Recognition of a DUF1659 protein by an antibody Fv

An aspartate on a strand of the target, met by both an arginine and a tyrosine of the antibody, marked the starting site. The target was a DUF1659 domain-containing protein from Evansella. All structures and binding outcomes described here were predictions, with no experimental measurements behind them.

Target sequence: MGDLTSTRLSVVYIADYTTDGDPVFKVRQFRNILPQASNENLFNAAVAISSLQQHELHRVERNNSYELAE

Starting Fv: VH: QVQLQQSGPGLVKPSQTLSLTCTVAGGSISRKYYNWSWIRQPAGKGLEWIGRISKNGITNYNPSLKSRVTISVDTSKNQFSLRLSSVTAEDTAVYYCARAYIISSTGSYYMDVWGKGTTVTVSS VL: AIRMTQSPSSLSASVGDRVTITCQASQDVWDDLNWYQQKPGKAPKLLIYVSDKLETGVPSRFSGSGFGTDFTFTISSLQPEDIATYYCQQSDGWPWTFGQGTKLEIK

Residues were numbered sequentially along each chain, not by an antibody scheme. The aspartate, target D16, formed a salt bridge with heavy R52 and a hydrogen bond with heavy Y109. The heavy chain also covered the target loop around T19 and D20, while the light chain faced target K26, R28, F30 and Q54. Each design was made from, and compared with, the best so far, called the working design.

The first design carried light W30S in CDR-L1, where the tryptophan had rested against target R28 and F30. Predicted binding was weaker, and the tryptophan stayed. No reliable pose emerged, but serine probably could not replace the broad surface that an indole offers to arginine and phenylalanine.

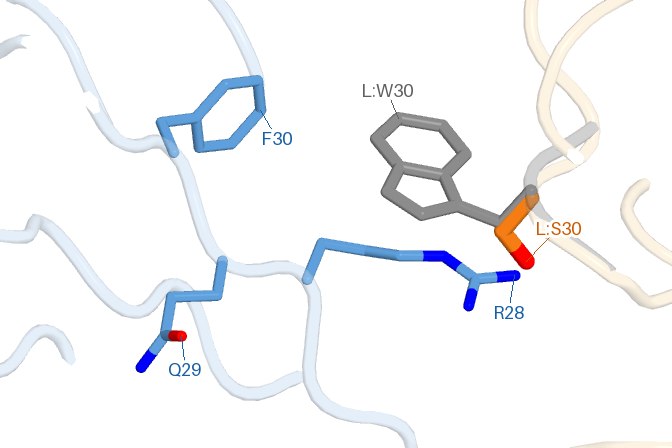
Light W30S is laid onto the earlier pose beside target R28 and F30, with the old side chain gray, the new one orange and the target blue. In every panel, a dashed line is a polar contact in that particular model; the description keeps to bonds found in a majority of the models.

Heavy S54I replaced a CDR-H2 serine that had no consistent contact with the target. Predicted binding was stronger, and this became the working design. The isoleucine lay against target T19. Heavy I58 reached target Y17 and light D92 gained a salt bridge to target K26, while heavy N56 lost its hydrogen bond to target T18 and light W94 its packing on target Q54. Added nonpolar contact beside the target loop was the likely benefit.

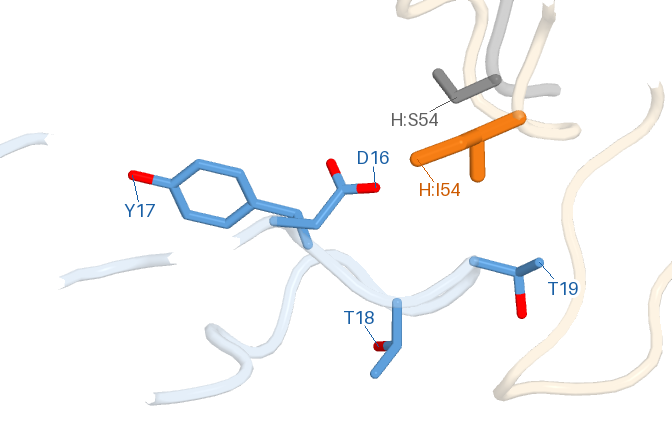
Heavy S54I is shown with target Y17, T18 and T19.

In CDR-H3, heavy I102Y replaced an isoleucine that leaned on target V24. The result was much weaker predicted binding, and the design was dropped. The complex could not be modelled confidently; the long, rigid phenol may not have fitted a space suited to an aliphatic side chain.

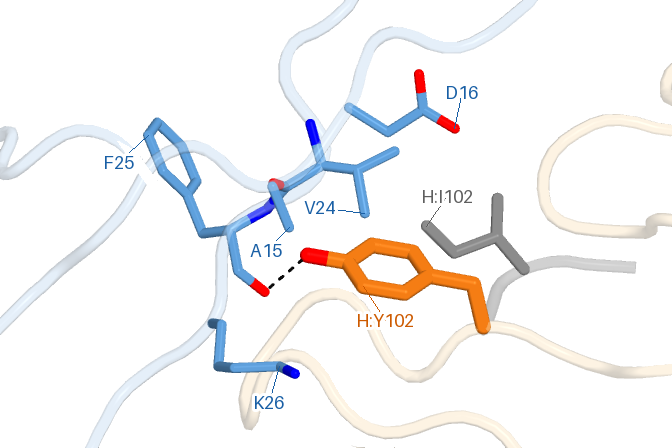
Heavy I102Y is shown with target D16, V24 and F25.

Heavy S104L, in the same loop, changed a serine that only grazed target V24 and F25. Predicted binding became far weaker, so the serine remained. There was no dependable pose, and the slight original contacts did not explain so large a loss.

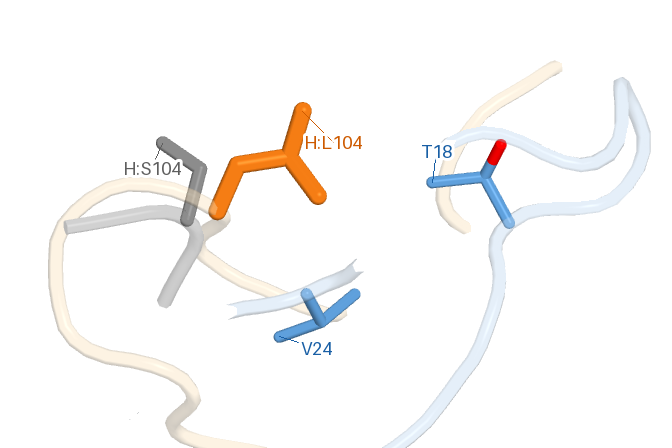
Heavy S104L appears beside target T18 and V24.

Heavy G107P replaced a CDR-H3 glycine whose backbone was hydrogen-bonded to that of target F25. This design was set aside with much weaker predicted binding and an uncertain pose. Proline lacks an amide hydrogen and restricts the main chain, either of which could have upset the loop's approach to the strand.

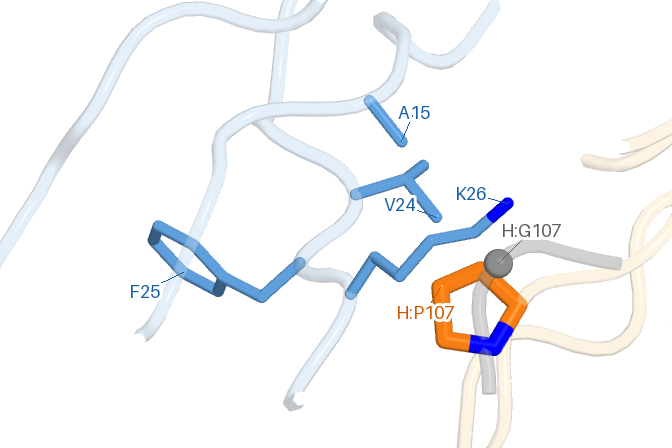
Heavy G107P is shown with target V24, F25 and K26.

Heavy S30R, R31E and Y109H came together. In CDR-H1, S30 had made a backbone hydrogen bond with target T19, which R31 only brushed; in CDR-H3, Y109 had packed against and hydrogen-bonded to target D16. Predicted binding was stronger, and all three entered the working design. Heavy H109 kept both interactions with a smaller ring, and the bond to target T19 passed from heavy position 30 to E31. Heavy K32 gained contacts with target T19 and D20, and heavy I102 with target D16, although heavy K55, I58 and G107 lost contacts. A closer fit around the target loop was plausible, but no single replacement could be credited.

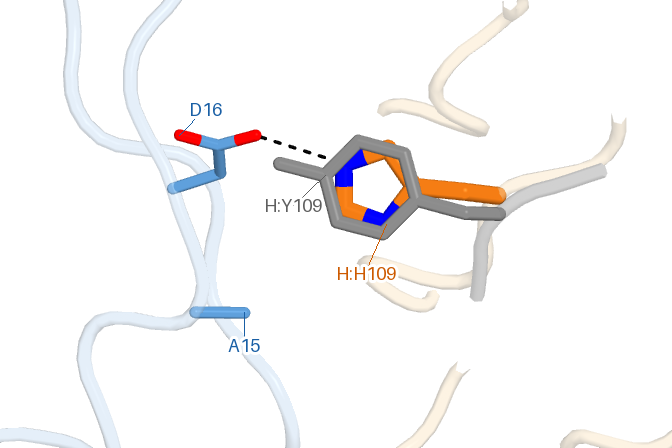
Heavy Y109H is shown with target A15 and D16.

Another design combined heavy E31W, Y34E and I54V. All three old residues met target T19, through a backbone hydrogen bond, a glancing contact and packing, respectively. Predicted binding was far weaker, and none was kept. With no trustworthy pose, the cause remained open, though disturbing several neighbours of one threonine may have unseated the loop.

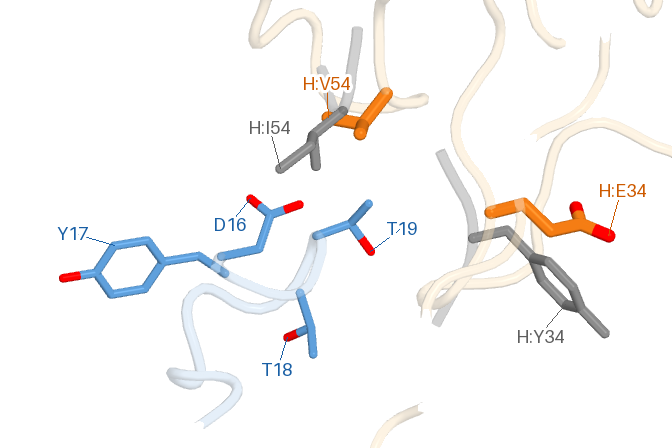
Heavy I54V and Y34E appear with target Y17, T18 and T19.

Light D31W replaced a CDR-L1 aspartate that lacked a steady partner on the target. Predicted binding was essentially unchanged, and the working design kept the aspartate. The tryptophan only skimmed target V27, apparently burying too little surface to matter.

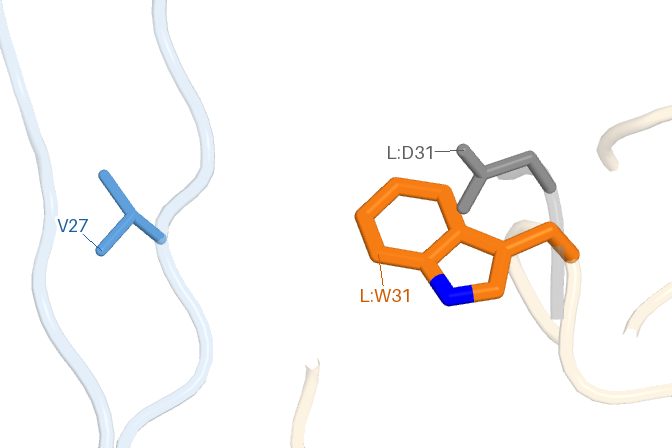
Light D31W is shown beside target V27.

Light G93D added a side chain in CDR-L3, where glycine had made faint contact with target Q54. Stronger predicted binding followed, and the replacement was carried forward. The aspartate packed against target Q53 and Q54 and hydrogen-bonded to the Q54 backbone, probably giving a better hold on this polar loop. Heavy N35 gained a hydrogen bond to target D16, heavy I54 reached target Y17, and heavy G107 recovered its backbone bond with target F25. Heavy E31 and K32 each lost a hydrogen bond to target T19, as did light W94 to target Q54.

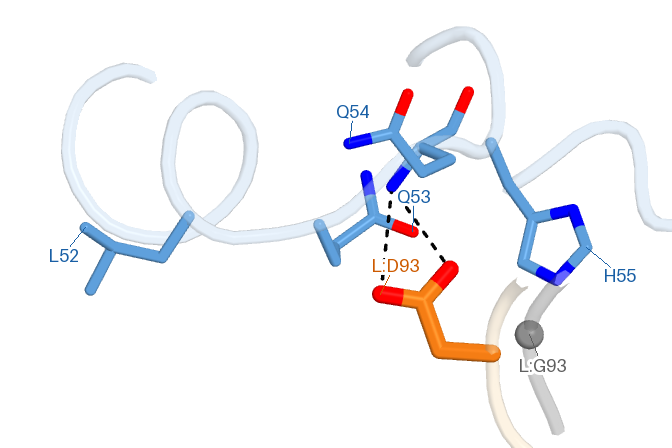
Light G93D is shown with target Q53, Q54 and H55.

Heavy Y33R, R52F and H109V spanned the three heavy CDRs. Y33 had rested on target T18, while R52 and H109 had held target D16 by a salt bridge and a hydrogen bond. Predicted binding proved much weaker, and the working design stood. No pose was convincing. Phenylalanine and valine side chains could offer a carboxylate neither charge nor hydrogen bonds, a likely cause, although the lost tyrosine may also have mattered.

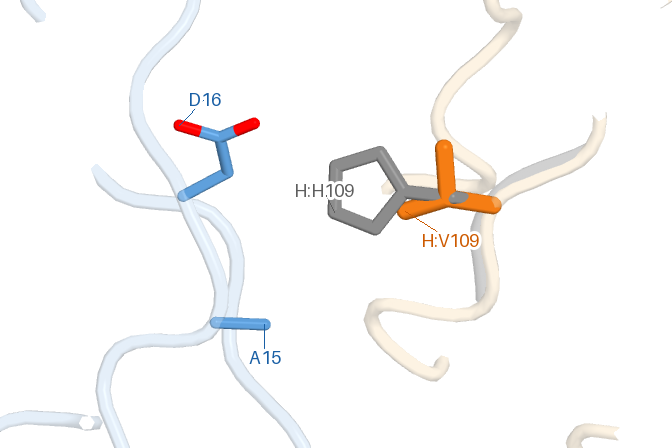
Heavy H109V is laid onto the earlier pose near target A15 and D16.

Heavy I54P was joined with light D92N and D93E. Heavy I54 had covered target Y17 and T19. Light D92 had formed salt bridges with target K26 and R28 and backbone hydrogen bonds with K26 and H55, and light D93 had engaged target Q53 and Q54. The combination gave far weaker predicted binding and was discarded. The proline made no lasting contact. Light N92 hydrogen-bonded to target R28 and H55 but formed no salt bridges, and light E93 retained only packing against target Q54. Lost charge pairing and lost packing probably both contributed.

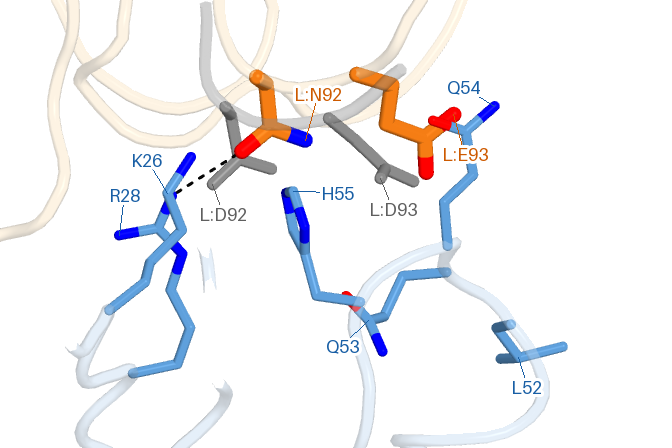
Light D93E and D92N appear with target K26, R28, Q53, Q54 and H55.

Heavy K32V replaced a CDR-H1 lysine that lay along target T18 and D20, paired backbones with T19 and formed a salt bridge with D22. Predicted binding was much weaker, and the valine was rejected. It touched only target T18, and heavy I54 lost target T19, which heavy K55 now met. This acidic loop appeared to need a long, positively charged partner.

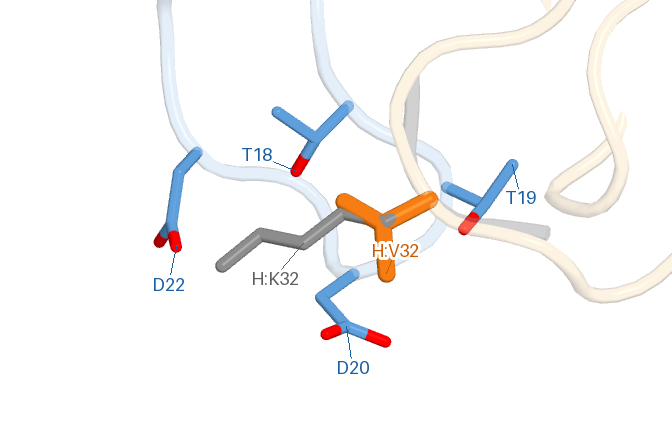
Heavy K32V is shown with target T18, T19, D20 and D22.

Heavy K32R, I102L and S104E changed that same lysine, the isoleucine packed against target D16 and V24, and the serine at the fringe of target V24. Predicted binding grew stronger, making this the working design. Heavy R32 kept the packing on target T18 and the backbone bond with T19, and formed salt bridges with both D20 and D22. Heavy L102 and E104 made the same contacts as their predecessors, while heavy G107 lost its bond to target F25. The broad guanidinium group spanning two carboxylates was a plausible source of the gain, but it was not tested alone.

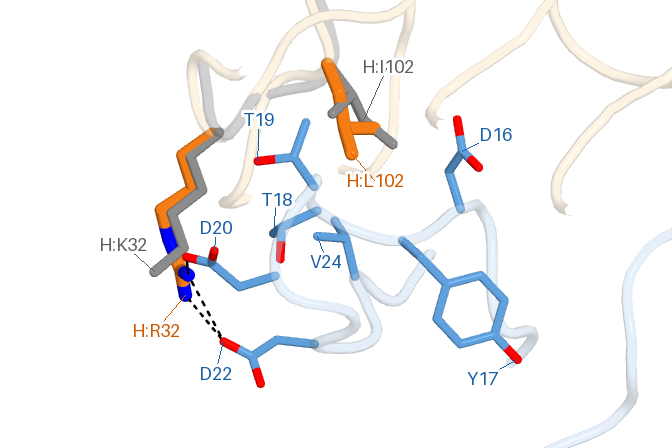
Heavy K32R and I102L appear with target D16, T18, D20, D22 and V24.

Heavy I54R and G107K were combined with light D92S. The isoleucine had lain against target Y17 and T19, the glycine had lightly touched target A15 and V24 through K26, and the aspartate had paired with target K26 and R28. Far weaker predicted binding left the working design as it was. The Fv could not be placed reliably. Removing an acid and adding a lysine near target K26 may have spoiled the charge match, and crowding was also possible.

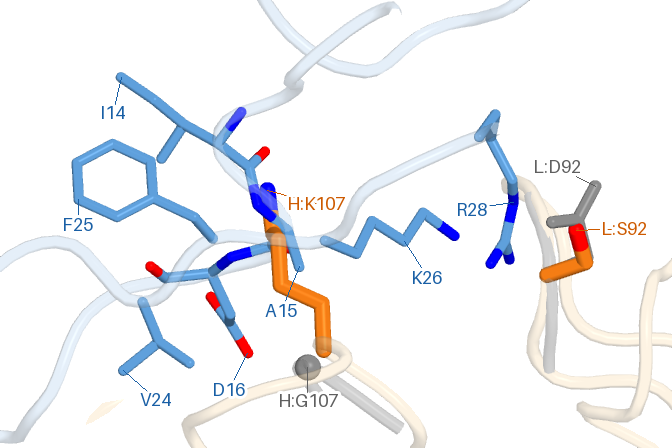
Heavy G107K and light D92S are laid onto the earlier pose near target A15, V24, F25, K26 and R28.

Heavy E104I accompanied light D32Y and D92W. The glutamate had scarcely reached target V24, whereas both aspartates had formed salt bridges with target K26 and R28. Predicted binding was much weaker, and the replacements were not adopted. In a shifted pose, heavy I104 packed against target D22, P23 and V24 and paired backbones with F25. Light Y32 hydrogen-bonded to the backbone of target V27, and light W92 lay on target K26. These contacts apparently did not offset the missing salt bridges and the loosened hold of heavy R30 and R32 around target T18 and T19.

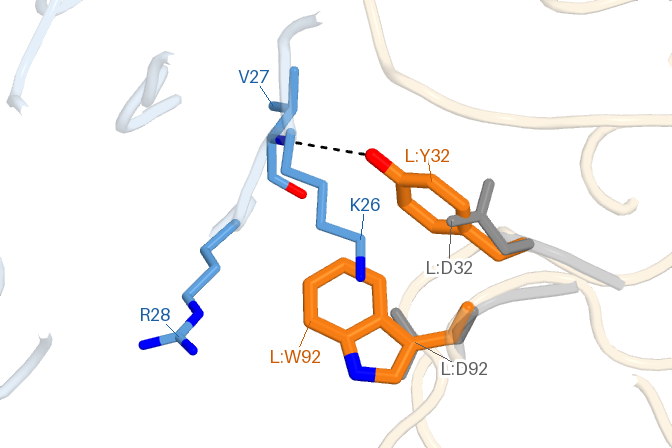
Light D92W and D32Y appear with target K26, V27 and R28, the old binder laid onto the new pose.

The best design overall carried heavy S30R, R31E, K32R, S54I, I102L, S104E and Y109H with light G93D. Its predicted binding was far stronger than that of the starting Fv, and its interface was modelled with confidence.

Final Fv: VH: QVQLQQSGPGLVKPSQTLSLTCTVAGGSIRERYYNWSWIRQPAGKGLEWIGRIIKNGITNYNPSLKSRVTISVDTSKNQFSLRLSSVTAEDTAVYYCARAYLIESTGSHYMDVWGKGTTVTVSS VL: AIRMTQSPSSLSASVGDRVTITCQASQDVWDDLNWYQQKPGKAPKLLIYVSDKLETGVPSRFSGSGFGTDFTFTISSLQPEDIATYYCQQSDDWPWTFGQGTKLEIK

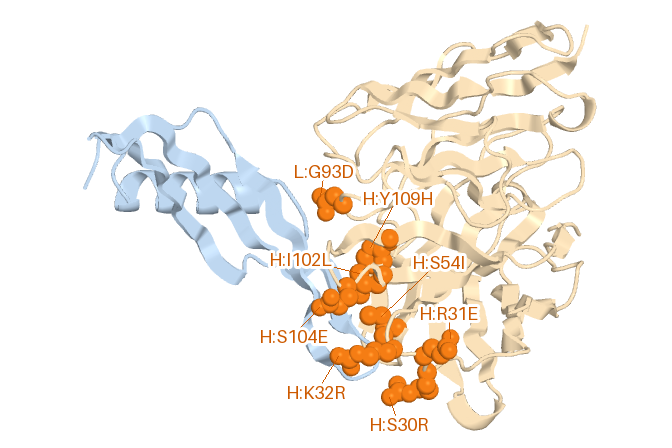
The whole final complex is shown with the target pale blue, the binder pale orange and the side chains that differ from the start as orange spheres.

The predictions favored a binder that matched the target's charges region by region. Target D20 and D22 suited a long basic side chain at heavy 32, and target D16 suited the polar set of heavy N35, R52 and H109. Target K26 and R28 suited aspartates at light 32 and 92, although the evidence for these last two groups came from combined replacements. Around those pairings, the models favored tryptophan at light 30 against target R28 and F30, isoleucine at heavy 54 against target Y17 and T19, isoleucine or leucine at heavy 102 against target V24, and aspartate at light 93 beside target Q53 and Q54. They argued against serine at light 30, valine at heavy 32, tyrosine at heavy 102, leucine at heavy 104 and giving up the glycine at heavy 107. No design that exchanged a salt-bridging residue for an uncharged one was predicted to bind as well as its parent.